Scientist: A cysteine sits on one of the helices at this site, amid leucines and charged side chains. The target is an SseB protein N-terminal domain-containing protein from Kibdelosporangium: MVAAFRRATVYAERHDTAIPMRDYPAGQGLWLPVYSSLAEMARSLGRECAFFSLSGADLLDDLVPCLTRAHGRIIAVMLDPDSAHAMAFPPVRGIVPDDIAVSGGGR

The starting binder is a nanobody, numbered sequentially along its chain: DVQLVESGGGVVQPGGSLRLSCVASGYTFNFVLVGWYRQAPGKEREKVAHILSDGFTDYADSAKGRFTISRDESKNTVYLQMNSLRPEDTAAYYCRALPFDSPGFYWGQGTLVTVSS

Backbone model:
């Protein structure tokens, strides 16, 4: 599933110079909503919005690490968050670069 | 299509300074993320510095304290100020950007920096 995500193009909302992320109050985490299509984005947000797009690989390898350092908080990516096919990509080894990866959620 | 154009490379002595520039041709340079990368002969391309749309900057360990990435919105330009240059900084330097309203990352053509006596 990660490999398919990495090859895909995803869309993200942009507010002027900001990238909206949702605070996840179980600790210090943030999550970044991304969408598999502009139609999914429009359905989920219920409005027109400014956006940008990139590959899942560029998102996980370049943008997420930079946002993580900027916010000082862990970031999980959430694909299509308001759909039946919503999927999370947590910031763990094998998903994001090791220098920003946290321990998996599983002990 | 977005075209990125780097400039400011050249030959400089150790301890010297250069400022590299990156502009987007034909469009307002409105970006989510811009980075500078470099590639020395026979080596893999490596990150040097990033700047986010909100102004946050991040640096590779080799660049910290010597290099500064910055943005001038009025000129649609991203800069890399390189100070205290060393022979190991010799490389082709590339701008890479994730622009607003264009899909994916774009690369510039590169600009050469040579640091030698």
């Amino acid at each position: 599933m990660v490999a398919a995500f990495r090859r895909a193009t995803v869309y993200a909302e942009r507010h002027d110079t900001a990238i909206p992320m949702r605070d996840y109050p179980a600790g210090q985490g943030l999550w970044l909503p991304v969408y598999s299509s502009l139609a999914e984005m429009a359905r989920s947000l219920g409005r027109e919005c400014a956006f940008f797009s990139l590959s899942g690989a560029d998102l996980l390898d370049d943008l997420v690490p930079c946002l993580t350092r900027a916010h000082g908080r862990i970031i999980a990516v959430m694909l299509d968050p308001d759909s039946a096919h919503a999927m999370a990509f947590p910031p763990v080894r094998g998903i994001v670069p090791d220098d920003i990866a946290v321990s998996g959620g599983g002990r | 299509d977005v075209q990125l154009v780097e400039s400011g490379g050249g030959v400089v002595q150790p301890g010297g300074s250069l400022r590299l520039s990156c502009v987007a041709s034909g469009y307002t340079f409105n970006f989510v993320l811009v980075g500078w990368y470099r590639q020395a002969p026979g080596k893999e391309r490596e990150k040097v510095a990033h700047i986010l749309s909100d102004g946050f900057t991040d640096y590779a360990d080799s660049a910290k304290g010597r290099f500064t990435i910055s943005r001038d919105e009025s000129k649609n330009t991203v800069y890399l100020q390189m100070n205290s240059l060393r022979p190991e900084d010799t490389a082709a330097y590339y701008c890479r950007a994730l622009p607003f309203d264009s899909p994916g990352f774009y690369w510039g053509q590169g600009t050469l920096v040579t640091v030698s006596s």

Colleague: That cysteine is the target's C66. All the structures here are models, and the binding outcomes are predicted from them, not measured. Each variant is compared with the baseline, the best design so far.

Scientist: What does V32P, in CDR1, do to affinity?

Colleague: Reduces it, by prediction. Valine rests against the target's I19, F52 and L63. Proline loses L63, and although the binder's D101 gains a backbone hydrogen bond to the target's F51, that apparently doesn't compensate.

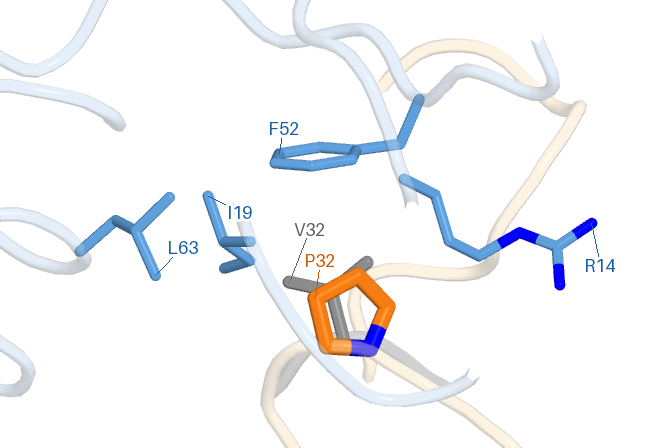
V32P near the target's I19, F52 and L63, with the old side chain gray, the new one orange and target residues blue. In every panel, a dashed line is a polar contact in that particular model; only those that persist from model to model count as bonds in the text.

Scientist: Is the F100W variant, in CDR3, a stronger or weaker binder than the baseline?

Colleague: Stronger, in the models. Phenylalanine lies against the target's R14, while tryptophan also reaches T17, I19 and F52. The larger ring probably buries more surface, outweighing the packing lost between the binder's S53 and the target's T17. F100W joins the baseline.

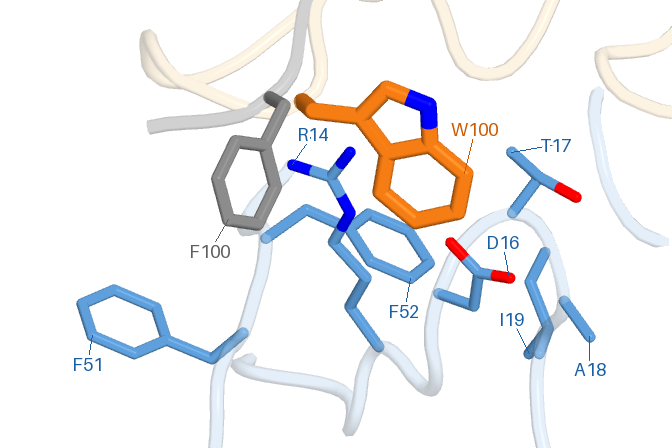
F100W with the target's R14, T17, I19 and F52.

Scientist: If P103S were made in CDR3, would binding suffer?

Colleague: Yes, it is predicted to. Both residues only graze the target's S53, so contacts don't explain it. Proline's rigid ring may help hold the loop's shape.

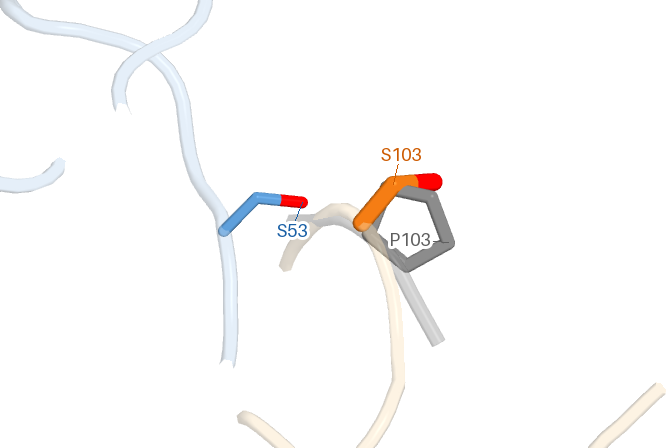
P103S beside the target's S53.

Scientist: Does the P99D variant, in the same loop, bind more tightly than the baseline?

Colleague: No, less tightly, the models say. Proline brushes the target's F52, while aspartate finds no lasting contact. The swap may loosen the loop right beside the binder's W100.

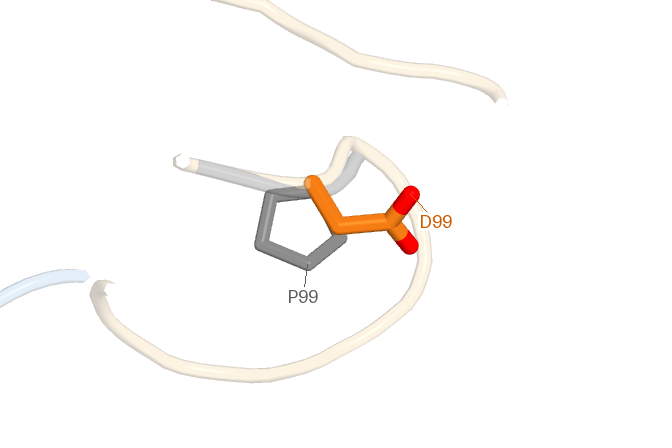
P99D, with no target residue close enough to draw.

Scientist: True or false: S53A, in CDR2, would cost the binder some binding.

Colleague: False; predicted binding is retained. Serine hydrogen-bonds to the backbone of the target's T17, and alanine packs against that residue instead. The hydroxyl seems dispensable, but with nothing gained, the baseline keeps serine.

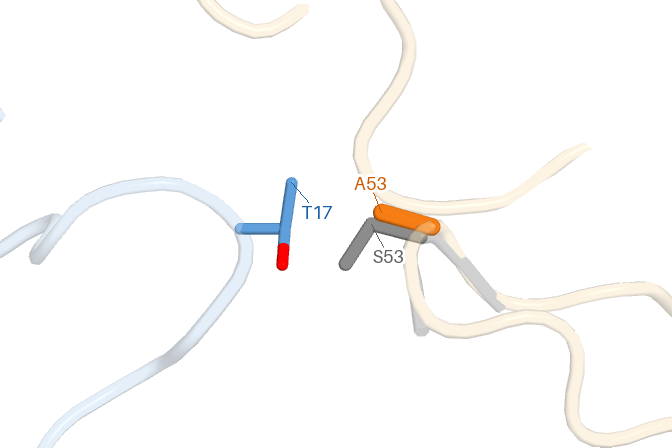
S53A beside the target's T17.

Scientist: True or false: R96F, in CDR3, makes the nanobody a weaker binder.

Colleague: True, it is predicted to be far weaker. Arginine forms salt bridges with the target's D58 and D62. With phenylalanine, which cannot balance those charges, the complex has no reliable modelled arrangement. The salt bridges probably anchor the binder.

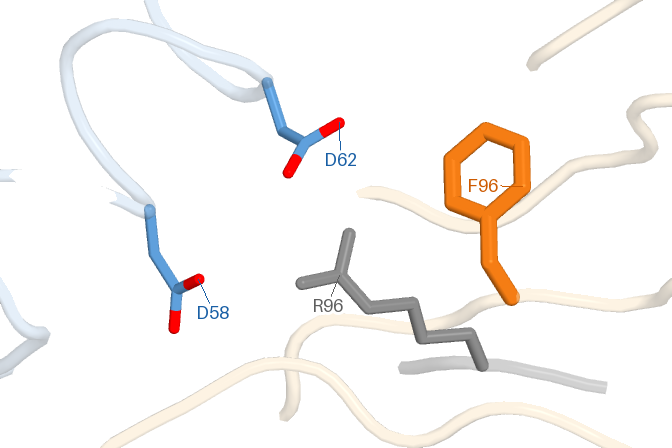
R96F with the target's D58 and D62.

Scientist: What does F56I, in CDR2, do to affinity?

Colleague: Lowers it, as computed. Phenylalanine covers the target's R69 and A70, but isoleucine keeps only A70, though the binder's S53 regains packing on the target's T17. A flat ring likely suits arginine's long side chain better than a branched group does.

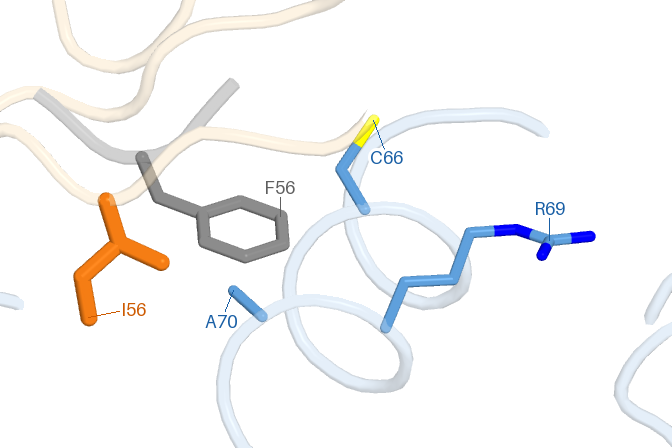
F56I with the target's C66, R69 and A70.

Scientist: With W100 in place, is the V32P variant stronger or weaker than the baseline?

Colleague: Much weaker, by prediction. Here valine and proline both lean on the target's F52, so contacts don't account for the drop. In either background, proline may strain CDR1 by restricting its backbone and removing an amide hydrogen.

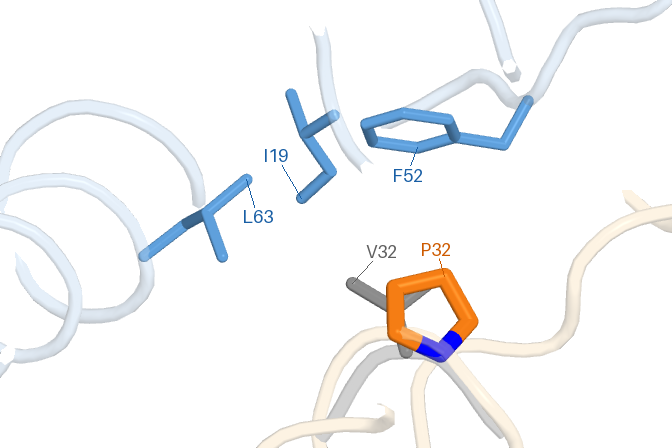
V32P with the target's I19, F52 and L63.

Scientist: If L52Y were made in CDR2, would binding suffer?

Colleague: Yes, badly, according to the models. Leucine nestles against the target's C66 and L67, whereas the tyrosine variant has no dependable placement on the target. Its bulky, polar-tipped ring may not fit against that helix.

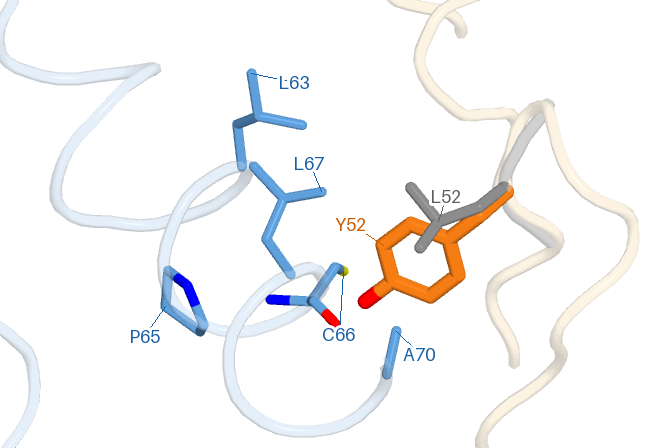
L52Y, laid onto the earlier design's pose, near the target's L63, C66, L67 and A70.

Scientist: Does the F56V variant bind more tightly than the baseline?

Colleague: No, it is expected to bind less tightly. Like isoleucine, valine keeps the target's A70 but loses R69, which suggests that being hydrophobic isn't enough here.

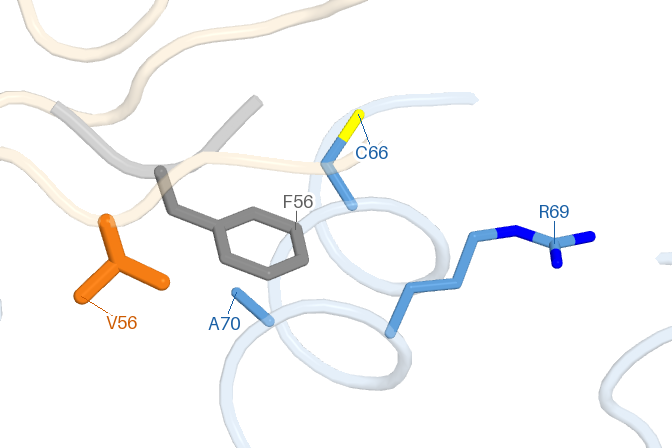
F56V with the target's C66, R69 and A70.

Scientist: True or false: F105S, in CDR3, would cost some binding.

Colleague: False; it gains predicted binding. Phenylalanine presses against the target's D58 and D62, while serine just skims D58. A greasy ring is plausibly a poor neighbour for those carboxylates.

The interface also shifts, which may contribute. The binder's L98 moves from the target's F52 and L54 to its D58, and the binder's P103 settles against the target's S53. At the target's C66, the binder's F56 gains contact as H50 loses it. The baseline now carries F100W/F105S.

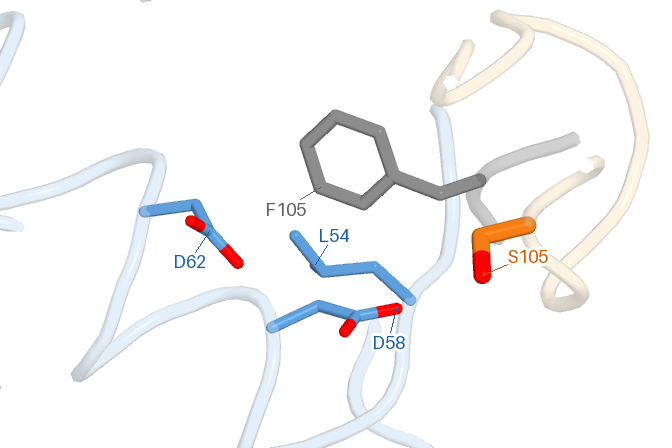
F105S with the target's L54, D58 and D62.

Scientist: True or false: D54S, in CDR2, makes it a weaker binder.

Colleague: False; computed binding barely shifts. Either side chain has only glancing contact with the target's T17, so the charge seems to matter little. Aspartate stays.

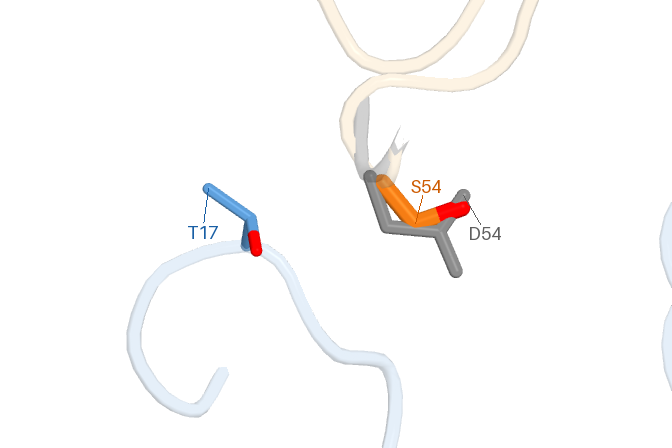
D54S beside the target's T17.

Scientist: What does W100Y do to affinity?

Colleague: Cuts it sharply, by prediction. Tyrosine keeps the target's R14 and F52 but loses T17 and I19. The hydrogen bond from the binder's N30 to R14 also goes, as does the packing of its P103 on the target's S53. Like phenylalanine, tyrosine seems too small to span this patch.

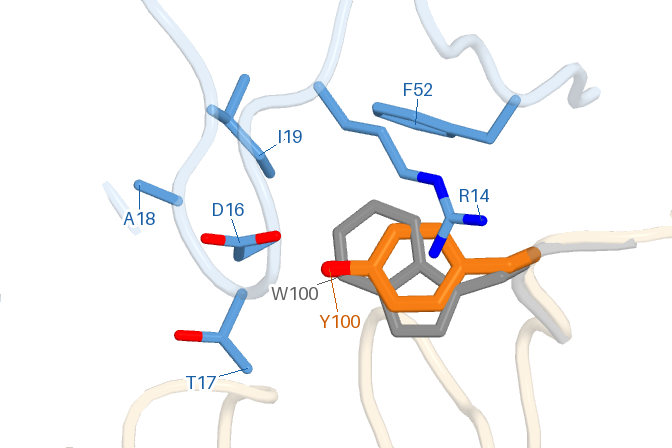
W100Y with the target's R14, T17, I19 and F52.

Scientist: Is the L52K variant stronger or weaker than the baseline?

Colleague: Weaker, in the models. In this baseline leucine touches the target's C66, and lysine reaches L67 as well. The added contact probably can't repay the cost of putting a charge on a nonpolar surface. Taken with tyrosine, this points to a medium-sized hydrophobic residue.

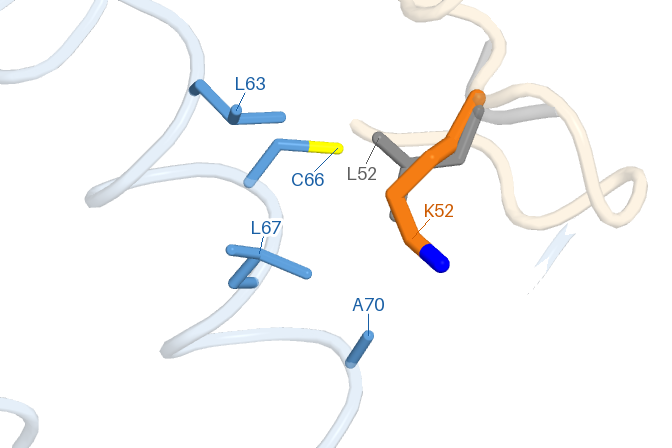
L52K with the target's L63, C66, L67 and A70.

Scientist: If F56E were made, would binding suffer?

Colleague: Yes, heavily, as predicted. Phenylalanine now spans the target's C66, R69 and A70. Glutamate keeps only A70 and forms no salt bridge with R69. The binder's K64 also ends up near that like-charged arginine, and its N30 loses the bond to the target's R14. Again, the ring's coverage appears to be what counts.

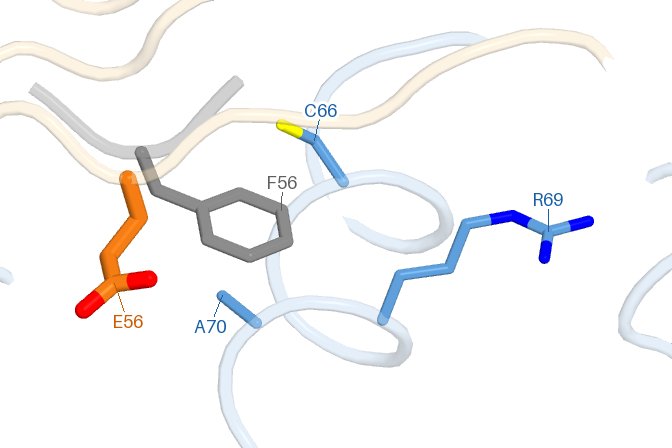
F56E with the target's C66, R69 and A70.

Scientist: Does the S53G variant bind more tightly than the baseline?

Colleague: No, about as tightly, by prediction. Glycine gives up serine's hydrogen bond and hardly meets the target's T17, and the binder's N30 lets go of the target's R14. Neither bond seems essential, and the baseline is unchanged.

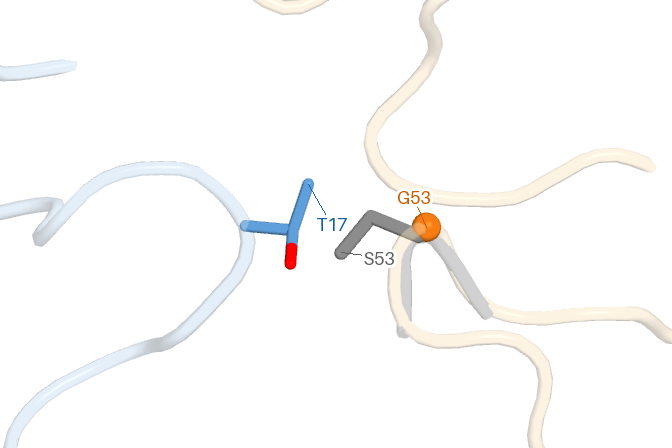
S53G beside the target's T17.

Scientist: True or false: P103V would cost some binding.

Colleague: True, predicted binding drops. Proline rests on the target's S53, whereas valine touches T9 instead. Since serine also fares worse here, proline's hold on the loop's shape is a plausible common explanation.

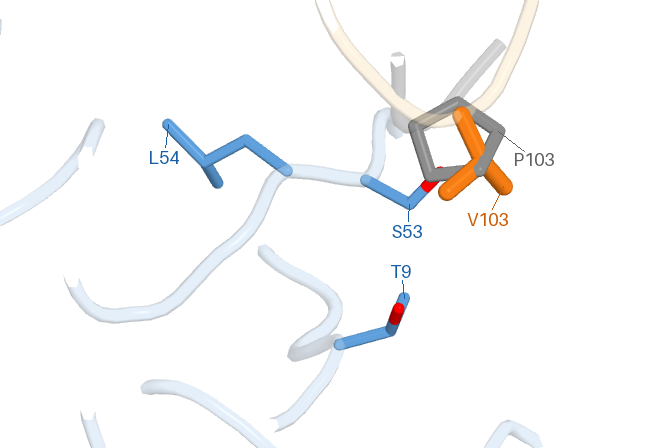
P103V with the target's T9, S53 and L54.

Scientist: Which design comes out best overall?

Colleague: F100W/F105S, predicted to bind far better than the starting nanobody, though its modelled interface is only moderately certain. Its sequence is: DVQLVESGGGVVQPGGSLRLSCVASGYTFNFVLVGWYRQAPGKEREKVAHILSDGFTDYADSAKGRFTISRDESKNTVYLQMNSLRPEDTAAYYCRALPWDSPGSYWGQGTLVTVSS

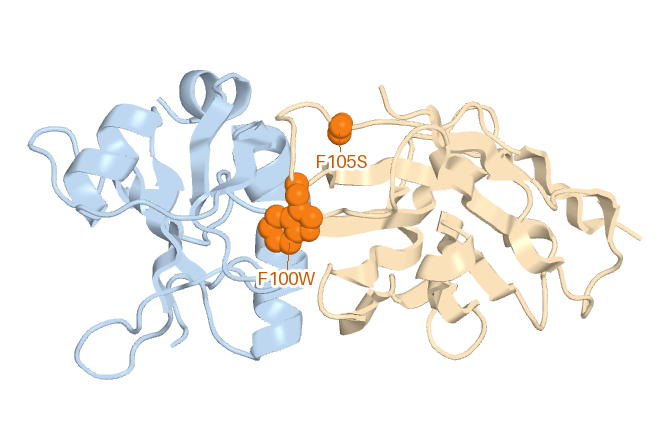
The whole final complex, with the target pale blue, the binder pale orange and the side chains that differ from the start as orange spheres.

Scientist: So what does this target want from a binder?

Colleague: The predictions favor tryptophan at binder position 100, spread across the target's R14, T17, I19 and F52. They favor arginine at 96 to pair with the target's D58 and D62, and a small serine over phenylalanine at 105 beside those acids. Along the target's helix, they favor leucine at binder position 52 against C66, and phenylalanine at 56 over C66, R69 and A70.

In the binder's loops, they favor keeping valine at 32 and the prolines at 99 and 103, while 53 and 54 tolerate the small residues tried. The swaps to avoid are proline at 32, a smaller ring at 100, loss of the charge at 96, a bulky or charged residue at 52, and a branched or acidic one at 56.